The nanobody covered a largely hydrophobic face of one target helix, edged by glutamates, together with parts of the neighbouring strands and loops. The target was the sulfurtransferase complex subunit TusB from unclassified Candidatus Rokubacteria, possibly a single domain of it.

Target sequence: MTTVLHLYKGGDAGLALAAIERARAAGDQVRVALLHGATLSMLPAGVRVQRVPEDLTWEALLEQIFASDQVVTW

Starting nanobody (VHH) sequence: EVQLVESGGGLVQPGGSLTLSCAASGFTVSSNIMAWYRQAPGKKRELVAAITKQALAIYMDSVKGRFTISRDNAKNSVYLQMNSLRAEDTAVYYCARYRSGSSDENSWGQGTLVTVSS

Modelled complex:
């Protein structure tokens, strides 16, 4: 099982959502961290979404970045 | 063979600025998460700032807006620009190659002392 962390800070939402869906459909464990007040609508069901620092502290995000098999930044 | 050498600490007045440097050898800084931690007397070592392999900077809330982490890949070095210094920033500052939330697993330098005092 591959873990994939998507860090979204306000980039191309369409590309980010497509990449997130592709990873989810492939059976990867997908997490999304929203940075600097960024928002993503229309995320697939079953994708863990956390706002930093509101839902996930910066220190905890650093641990997730370290532990993830792939990290993609938008 | 991993070495991290911090420098740039010193005595500074409140509101002042300092730039800390970390020269790394035995590994490539751009291939690692690099972090600055600090430890005040009688306190646990705490994360201050980190820079990821993708060059994303992460800051604890207490220093956000005042400190800037950066790196120079050609010099294999990491920097911490500290502005608007306060007495509570007084600590020994450590450069680290991040391995986990447990500080026992990081590679550490010897530290550089920053004292903020009137």
């Amino acid at each position: 099982m591959t873990t994939v962390l998507h860090l979204y800070k306000g980039g191309d939402a369409g590309l980010a959502l497509a990449a997130i869906e592709r990873a989810r459909a492939a059976g990867d464990q997908v997490r999304v961290a929203l940075l600097h007040g960024a928002t993503l609508s229309m995320l697939p069901a079953g994708v863990r979404v956390q706002r930093v620092p509101e839902d996930l502290t910066w220190e905890a995000l650093l641990e997730q970045i370290f532990a993830s098999d792939q990290v993609v930044t938008w | 063979e991993v070495q991290l050498v911090e420098s740039g600490g010193g005595l500074v007045q409140p509101g002042g600025s300092l730039t800390l440097s970390c020269a790394a050898s035995g590994f490539t800084v751009s291939s690692n998460i690099m972090a600055w931690y600090r430890q005040a007397p009688g306190k646990k070592r705490e994360l201050v700032a980190a820079i990821t392999k993708q060059a994303l900077a992460i800051y604890m809330d207490s220093v956000k807006g005042r400190f800037t982490i950066s790196r120079d890949n050609a010099k294999n070095s990491v920097y911490l620009q500290m502005n608007s210094l306060r007495a509570e920033d007084t600590a020994v500052y450590y450069c680290a190659r991040y391995r986990s939330g447990s500080s026992d697993e990081n590679s550490w330098g010897q530290g550089t002392l920053v004292t903020v005092s009137s």

Numbering ran sequentially along each chain, following no antibody scheme. All structures and effects on binding were computational predictions, and none was measured.

Trial 1 made I33R in CDR1 of the starting design, where the isoleucine lay against target L62 and F66. The variant's predicted grip on the target was looser than before. It could not be placed reliably, so the arginine's contacts were unknown, but a charged group was probably a poor partner for these nonpolar side chains. The starting design remained the current lead.

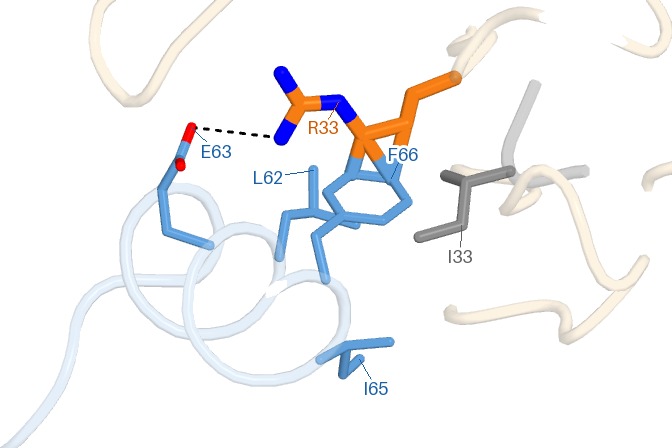
I33R beside target L62, E63, I65 and F66, with the old side chain in gray, the new one in orange and target residues in blue. Throughout, dashed lines are the polar contacts of just the one model drawn; the text follows the consensus of the predictions, so the two can differ.

Trial 2 made A57E in CDR2, at an alanine with no consistent target contact. As a variant of the current lead, A57E was predicted to be a stronger binder. The glutamate found no consistent partner either, so the contacts did not explain the gain. A57E was carried forward.

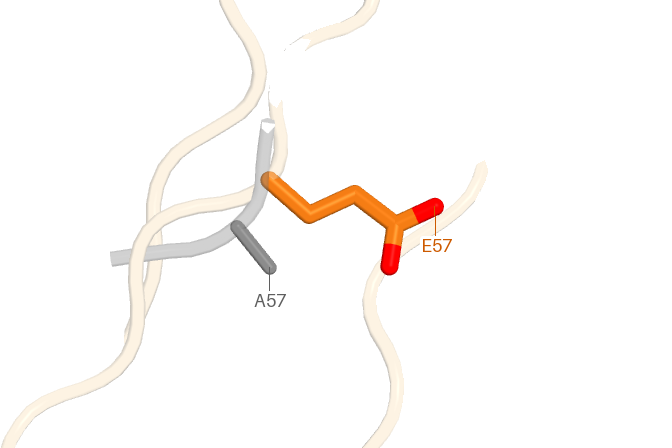
A57E, with no target residue near enough to be drawn.

Trial 3 combined I33R/Y98I. Binder I33 had touched target L62, I65 and F66, while Y98 in CDR3 had rested on target L62, E63 and F66 and hydrogen-bonded to the E63 backbone. The computed strength of binding shrank sharply, and no dependable arrangement of the complex emerged. The loss was larger than I33R alone had caused in the starting design, which suggested that replacing the tyrosine added to the damage. Neither substitution was kept.

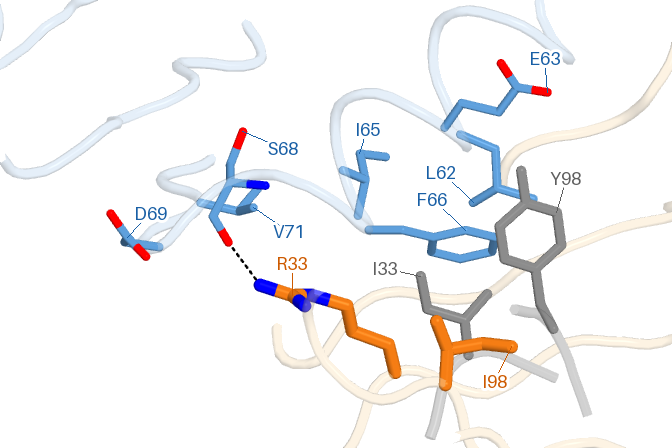
I33R/Y98I with target L62, E63, I65, F66 and nearby residues.

Trial 4 made I33A, shortening the binder side chain that met target L62, I65 and F66. In this binder, I33A greatly reduced predicted binding. The nanobody's placement became uncertain. A lone methyl group presumably could not reach the hydrophobic surface that isoleucine had covered, and I33 was retained.

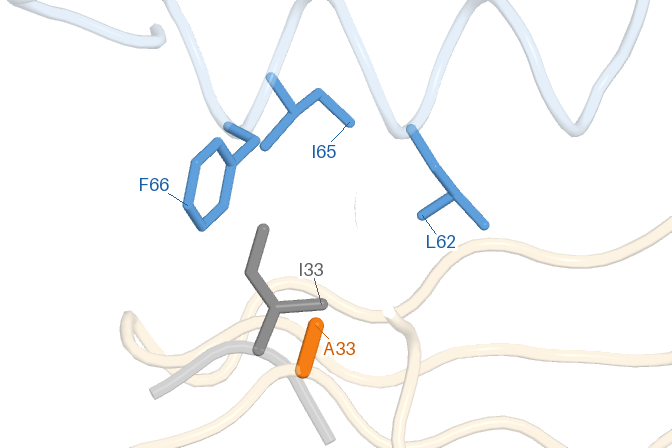
I33A with target L62, I65 and F66.

Trial 5 made Y98R, replacing the ring that spanned target L62, E63 and F66 and the hydrogen bond to the E63 backbone. Carrying Y98R, the nanobody was expected to bind the target less readily. No trustworthy contacts could be assigned. Arginine could in principle pair with a glutamate, but it seemed a poor substitute for an aromatic ring beside leucine and phenylalanine. The current lead stood.

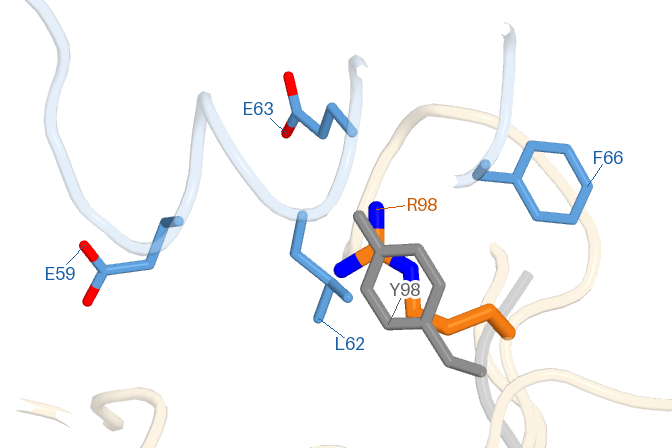
Y98R with target E59, L62, E63 and F66.

Trial 6 made Y98M at the same tyrosine, over target L62, E63 and F66. The modelled hold on the target loosened, and the binding geometry was unresolved. Methionine is nonpolar but narrow and flexible, so hydrophobicity alone appeared insufficient without a flat ring or a hydrogen-bond donor. The substitution was dropped.

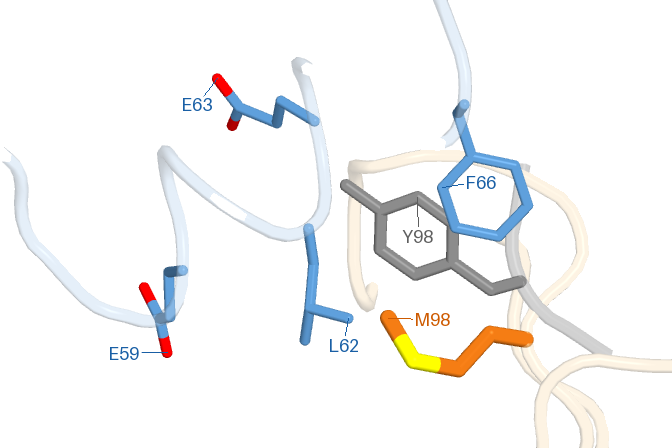
Y98M with target E59, L62, E63 and F66.

Trial 7 made Y98G, removing the side chain that lay across target L62, E63 and F66. Relative to the current lead, Y98G was a far weaker binder in the prediction. It had no well-defined position on the target. Glycine probably left that stretch of helix uncovered and may also have made CDR3 more mobile. It was not kept.

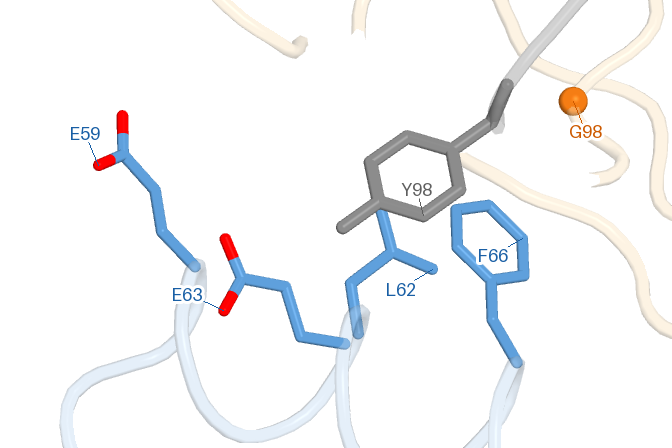
Y98G with target E59, L62, E63 and F66.

Trial 8 made R99K in CDR3, where the arginine leaned on target F66. For this variant, the predicted strength of binding persisted at about the same level. Lysine also touched F66, although binder Y98 lost its hydrogen bond to the target E63 backbone. One long, positively charged side chain apparently served as well as the other. The current lead kept R99.

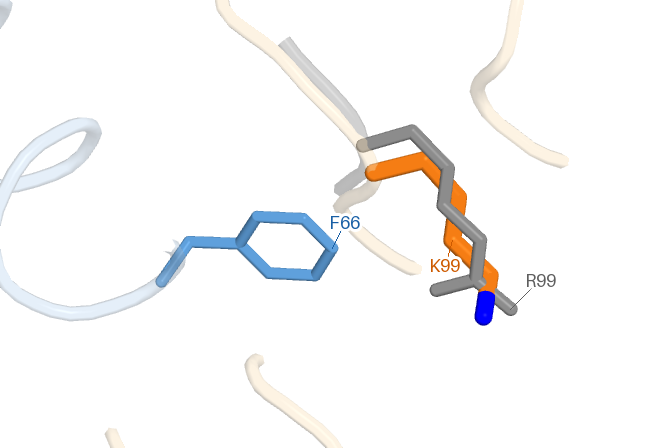
R99K with target F66.

Trial 9 made I58L in CDR2, at an isoleucine in contact with target W58. In this binder, I58L reduced computed binding, and the complex was too uncertain for contacts to be read. Leucine matches isoleucine in size and nonpolar character but branches one carbon farther from the backbone, so the fit here seemed to depend on shape. Binder I58 stayed.

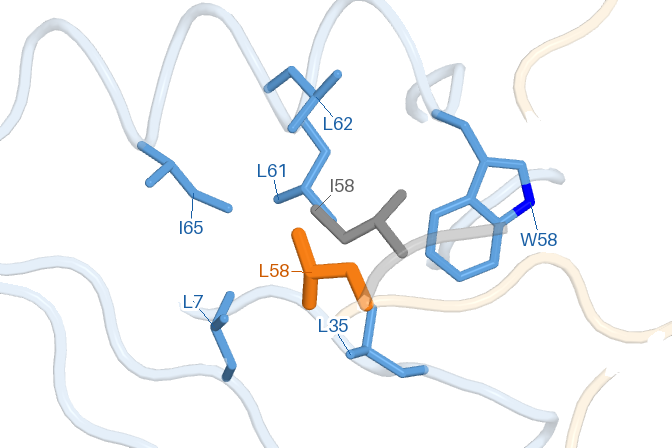
I58L with target L7, L35, W58, L61, L62 and I65.

Trial 10 combined Q54D/L56I in CDR2. Binder Q54 had no lasting contact, and L56 lay against target K9. With this pair, the nanobody was predicted to bind the target more readily. D54 still had no regular partner, but I56 now met the target strand residues V71 and T73. Elsewhere, binder L47 gained contact with target W58 and binder I58 with target I65, while the hydrogen bond to target H36 passed from binder K64 to D61. Better seating of I56 on the strand was a plausible cause, although neither substitution was tested alone. Both joined A57E in the current lead.

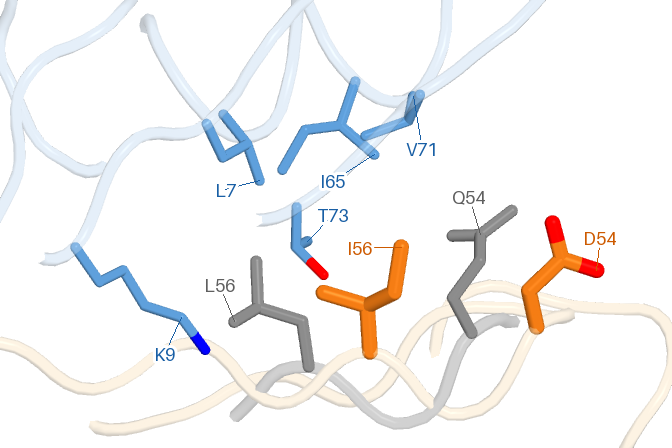
Q54D/L56I with target L7, K9, I65, V71 and T73.

Trial 11 made R99G, at an arginine that now only grazed target F66. The variant's predicted grip was looser than before. Glycine also grazed F66, but contacts shifted farther away: binder I56 exchanged target V71 for L7, binder I58 exchanged target I65 for L62, and binder L47 left target W58. A long side chain at position 99 may therefore have helped to hold CDR3, and with it the whole nanobody, in place. R99 was retained.

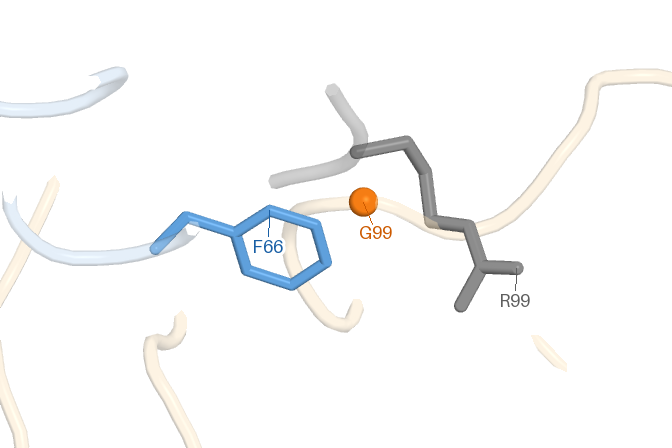
R99G with target F66.

Trial 12 combined Y98V/S100D in CDR3. Binder Y98 had covered target L62, E63 and F66, hydrogen-bonding to both the backbone and side chain of E63, and binder S100 had bonded to E63 and touched F66. As a variant of the current lead, the pair was a much weaker predicted binder, with no credible bound arrangement. Valine probably lacked the ring's reach, and aspartate may have repelled target E63, but their effects could not be separated. Both were discarded.

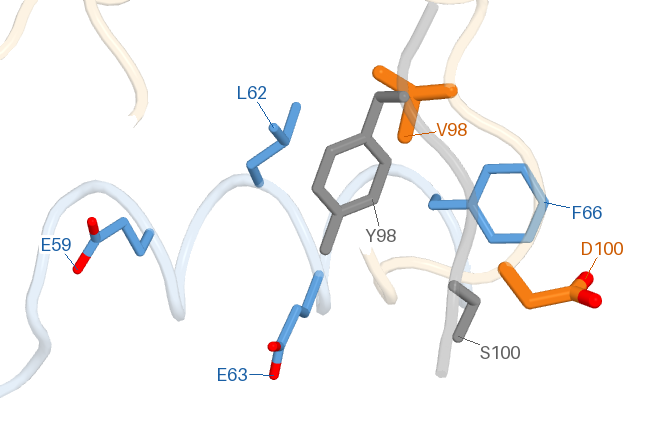
Y98V/S100D with target E59, L62, E63 and F66.

Trial 13 combined R99V/G101K in CDR3, at residues that brushed target F66 and E63, respectively. The modelled strength of binding shrank. V99 stayed at the fringe of F66 and K101 lay against E63, but binder A50 lost contact with target L62 and binder Y98 lost its bond to the E63 backbone. Either substitution could have shifted the loop enough to outweigh the lysine's added contact. The current lead was unchanged.

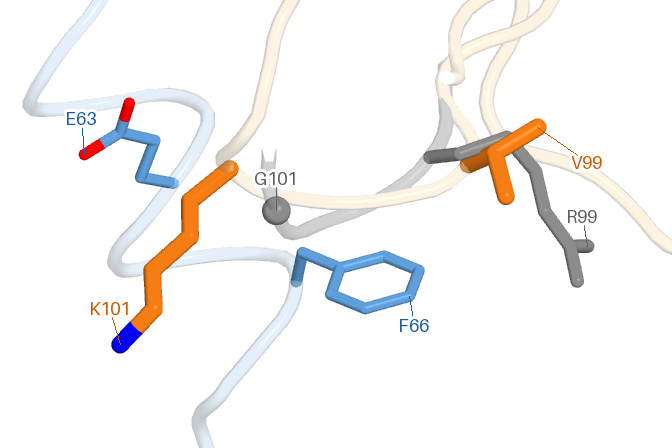
R99V/G101K with target E63 and F66.

Trial 14 combined I33Y/I58V. Binder I33 had met target I65 and F66, and binder I58 had met target W58 and I65. Together the substitutions greatly reduced expected binding and left the nanobody's position in doubt. Tyrosine may have crowded the helix while valine left a gap, though the loss could not be assigned to either. Both isoleucines stayed.

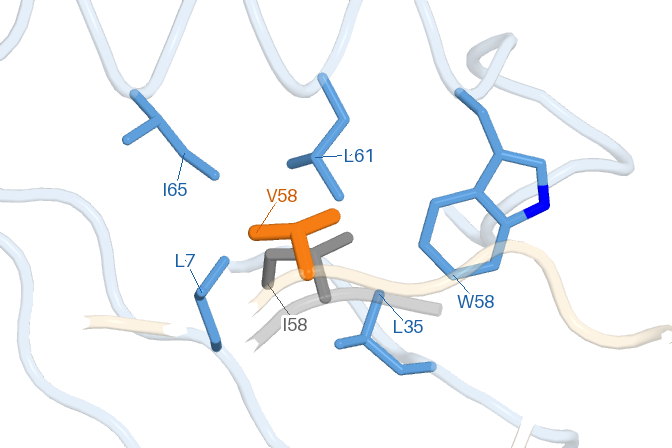
I58V with target L7, L35, W58, L61 and I65.

Trial 15 made S100G, at the serine that hydrogen-bonded to target E63 and touched F66. With S100G, the nanobody was predicted to bind about as before. Glycine only skimmed F66 and made no bond to E63. Binder L47, I56 and D61 also lost their respective contacts with target W58, V71 and H36. The serine hydroxyl thus appeared dispensable, though the contacts did not explain why these losses cost so little. The current lead kept S100.

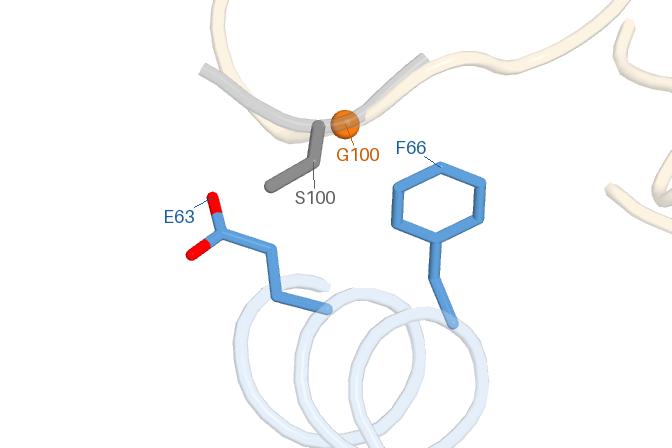
S100G with target E63 and F66.

Trial 16 made G101E, at the glycine in marginal contact with target E63. The computed hold on the target was looser than before. Binder E101 hydrogen-bonded to E63 through its backbone, an interaction that needs no side chain. Placing like charges together may have been costly, as may giving up glycine's backbone freedom. G101 was retained.

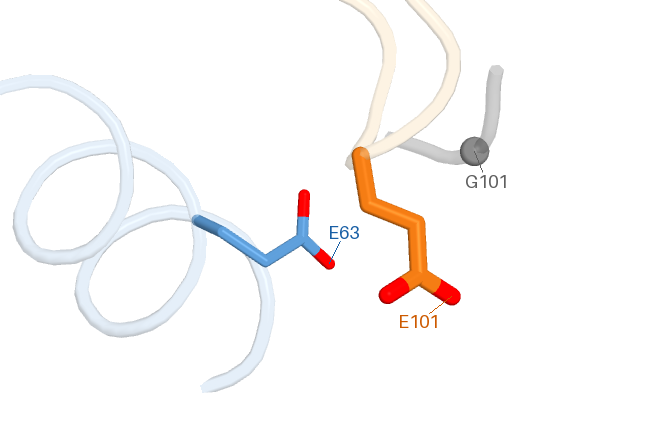
G101E with target E63.

Trial 17 made Y98W, at the tyrosine that covered target L62, E63 and F66 and bonded to the E63 backbone and side chain. As a variant of the current lead, Y98W was predicted to be a far stronger binder. Tryptophan covered the same residues but hydrogen-bonded to target E59 instead. Binder framework residue Y37 also gained a bond to E59, and binder I58 reached target L61. The broader indole probably fitted the helix face more fully while still offering a hydrogen-bond donor, consistent with the predicted losses for every nonaromatic replacement. Y98W was carried forward.

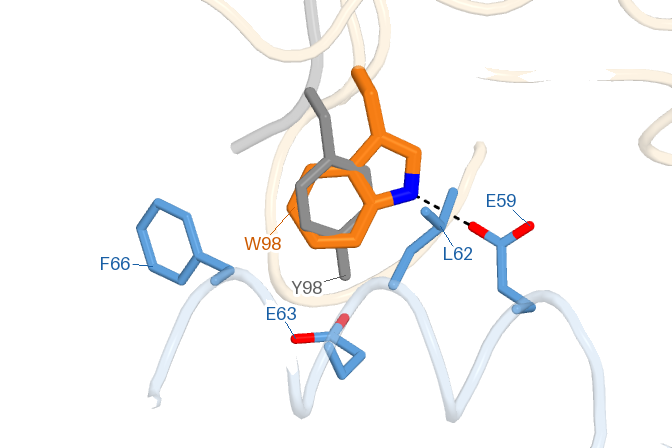
Y98W with target E59, L62, E63 and F66.

Trial 18 combined A50P/G101R. Binder A50 in CDR2 had sat against target L62, and the backbone of binder G101 had hydrogen-bonded to target E63. The predicted strength of binding fell steeply. P50 still touched L62, and R101 kept the backbone bond, contacted target E59, A60 and E63, and formed a salt bridge with E63. However, binder W98 lost its bond to target E59, and binder I58 parted from target L61 and I65. Proline may have distorted the backbone, or arginine may have tilted the nanobody; either way, the salt bridge did not appear to compensate. Neither substitution was kept.

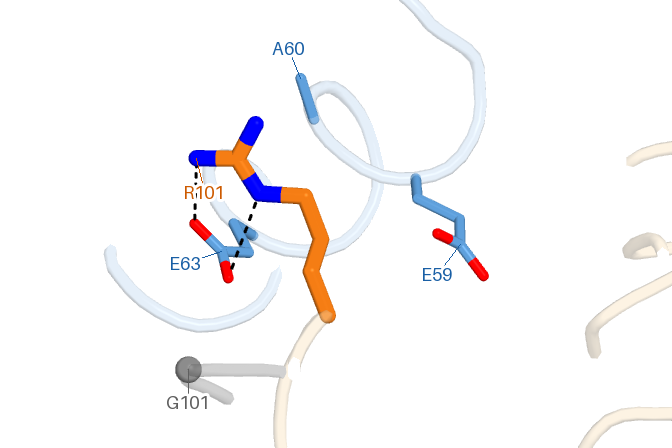
G101R with target E59, A60 and E63, the old binder superimposed on the new pose.

The best design overall was that of trial 17, carrying Q54D/L56I/A57E/Y98W. It was predicted to bind far better than the start, and its interface was modelled with moderate confidence.

Final sequence: EVQLVESGGGLVQPGGSLTLSCAASGFTVSSNIMAWYRQAPGKKRELVAAITKDAIEIYMDSVKGRFTISRDNAKNSVYLQMNSLRAEDTAVYYCARWRSGSSDENSWGQGTLVTVSS

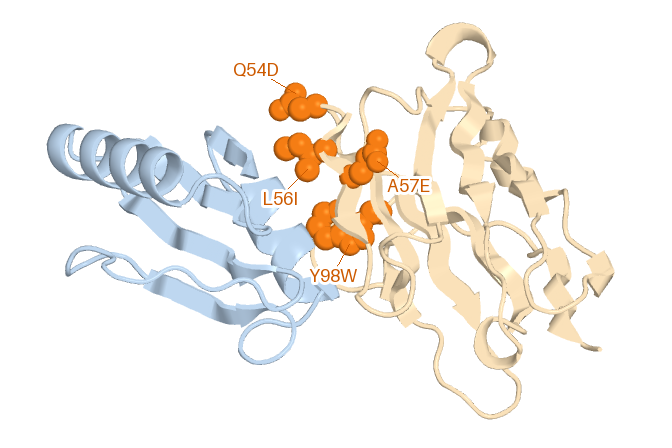
The whole final complex, with the target in pale blue, the binder in pale orange and the side chains that differ from the start as orange spheres.

The predictions favored a binder that covered the target's hydrophobic helix face with closely fitting side chains. Binder position 98 called for a large aromatic ring with a hydrogen-bond donor, best supplied by tryptophan lying across target L62, E63 and F66 and bonding to E59. Isoleucine was preferred at binder position 33, against target F66, and at binder position 58, against target W58, L61 and I65. Binder L47, A50, T52 and M60 completed this surface, while Y37 and D61 hydrogen-bonded to target E59 and H36, though none of these was varied alone.

At the edges, the predictions favored binder I56 against target V71 and T73, tested only together with D54, and E57 for no visible structural reason. In CDR3 they supported arginine or lysine at 99, serine or glycine at 100, and glycine at 101. They argued against charging or shortening binder position 33, moving the branch at 58, removing the ring at 98, and placing glycine at 99 or glutamate at 101. Variants that put a positive charge at binder position 101, beside target E63, also fared worse, though each carried another substitution and lost contacts nearer the centre of the interface.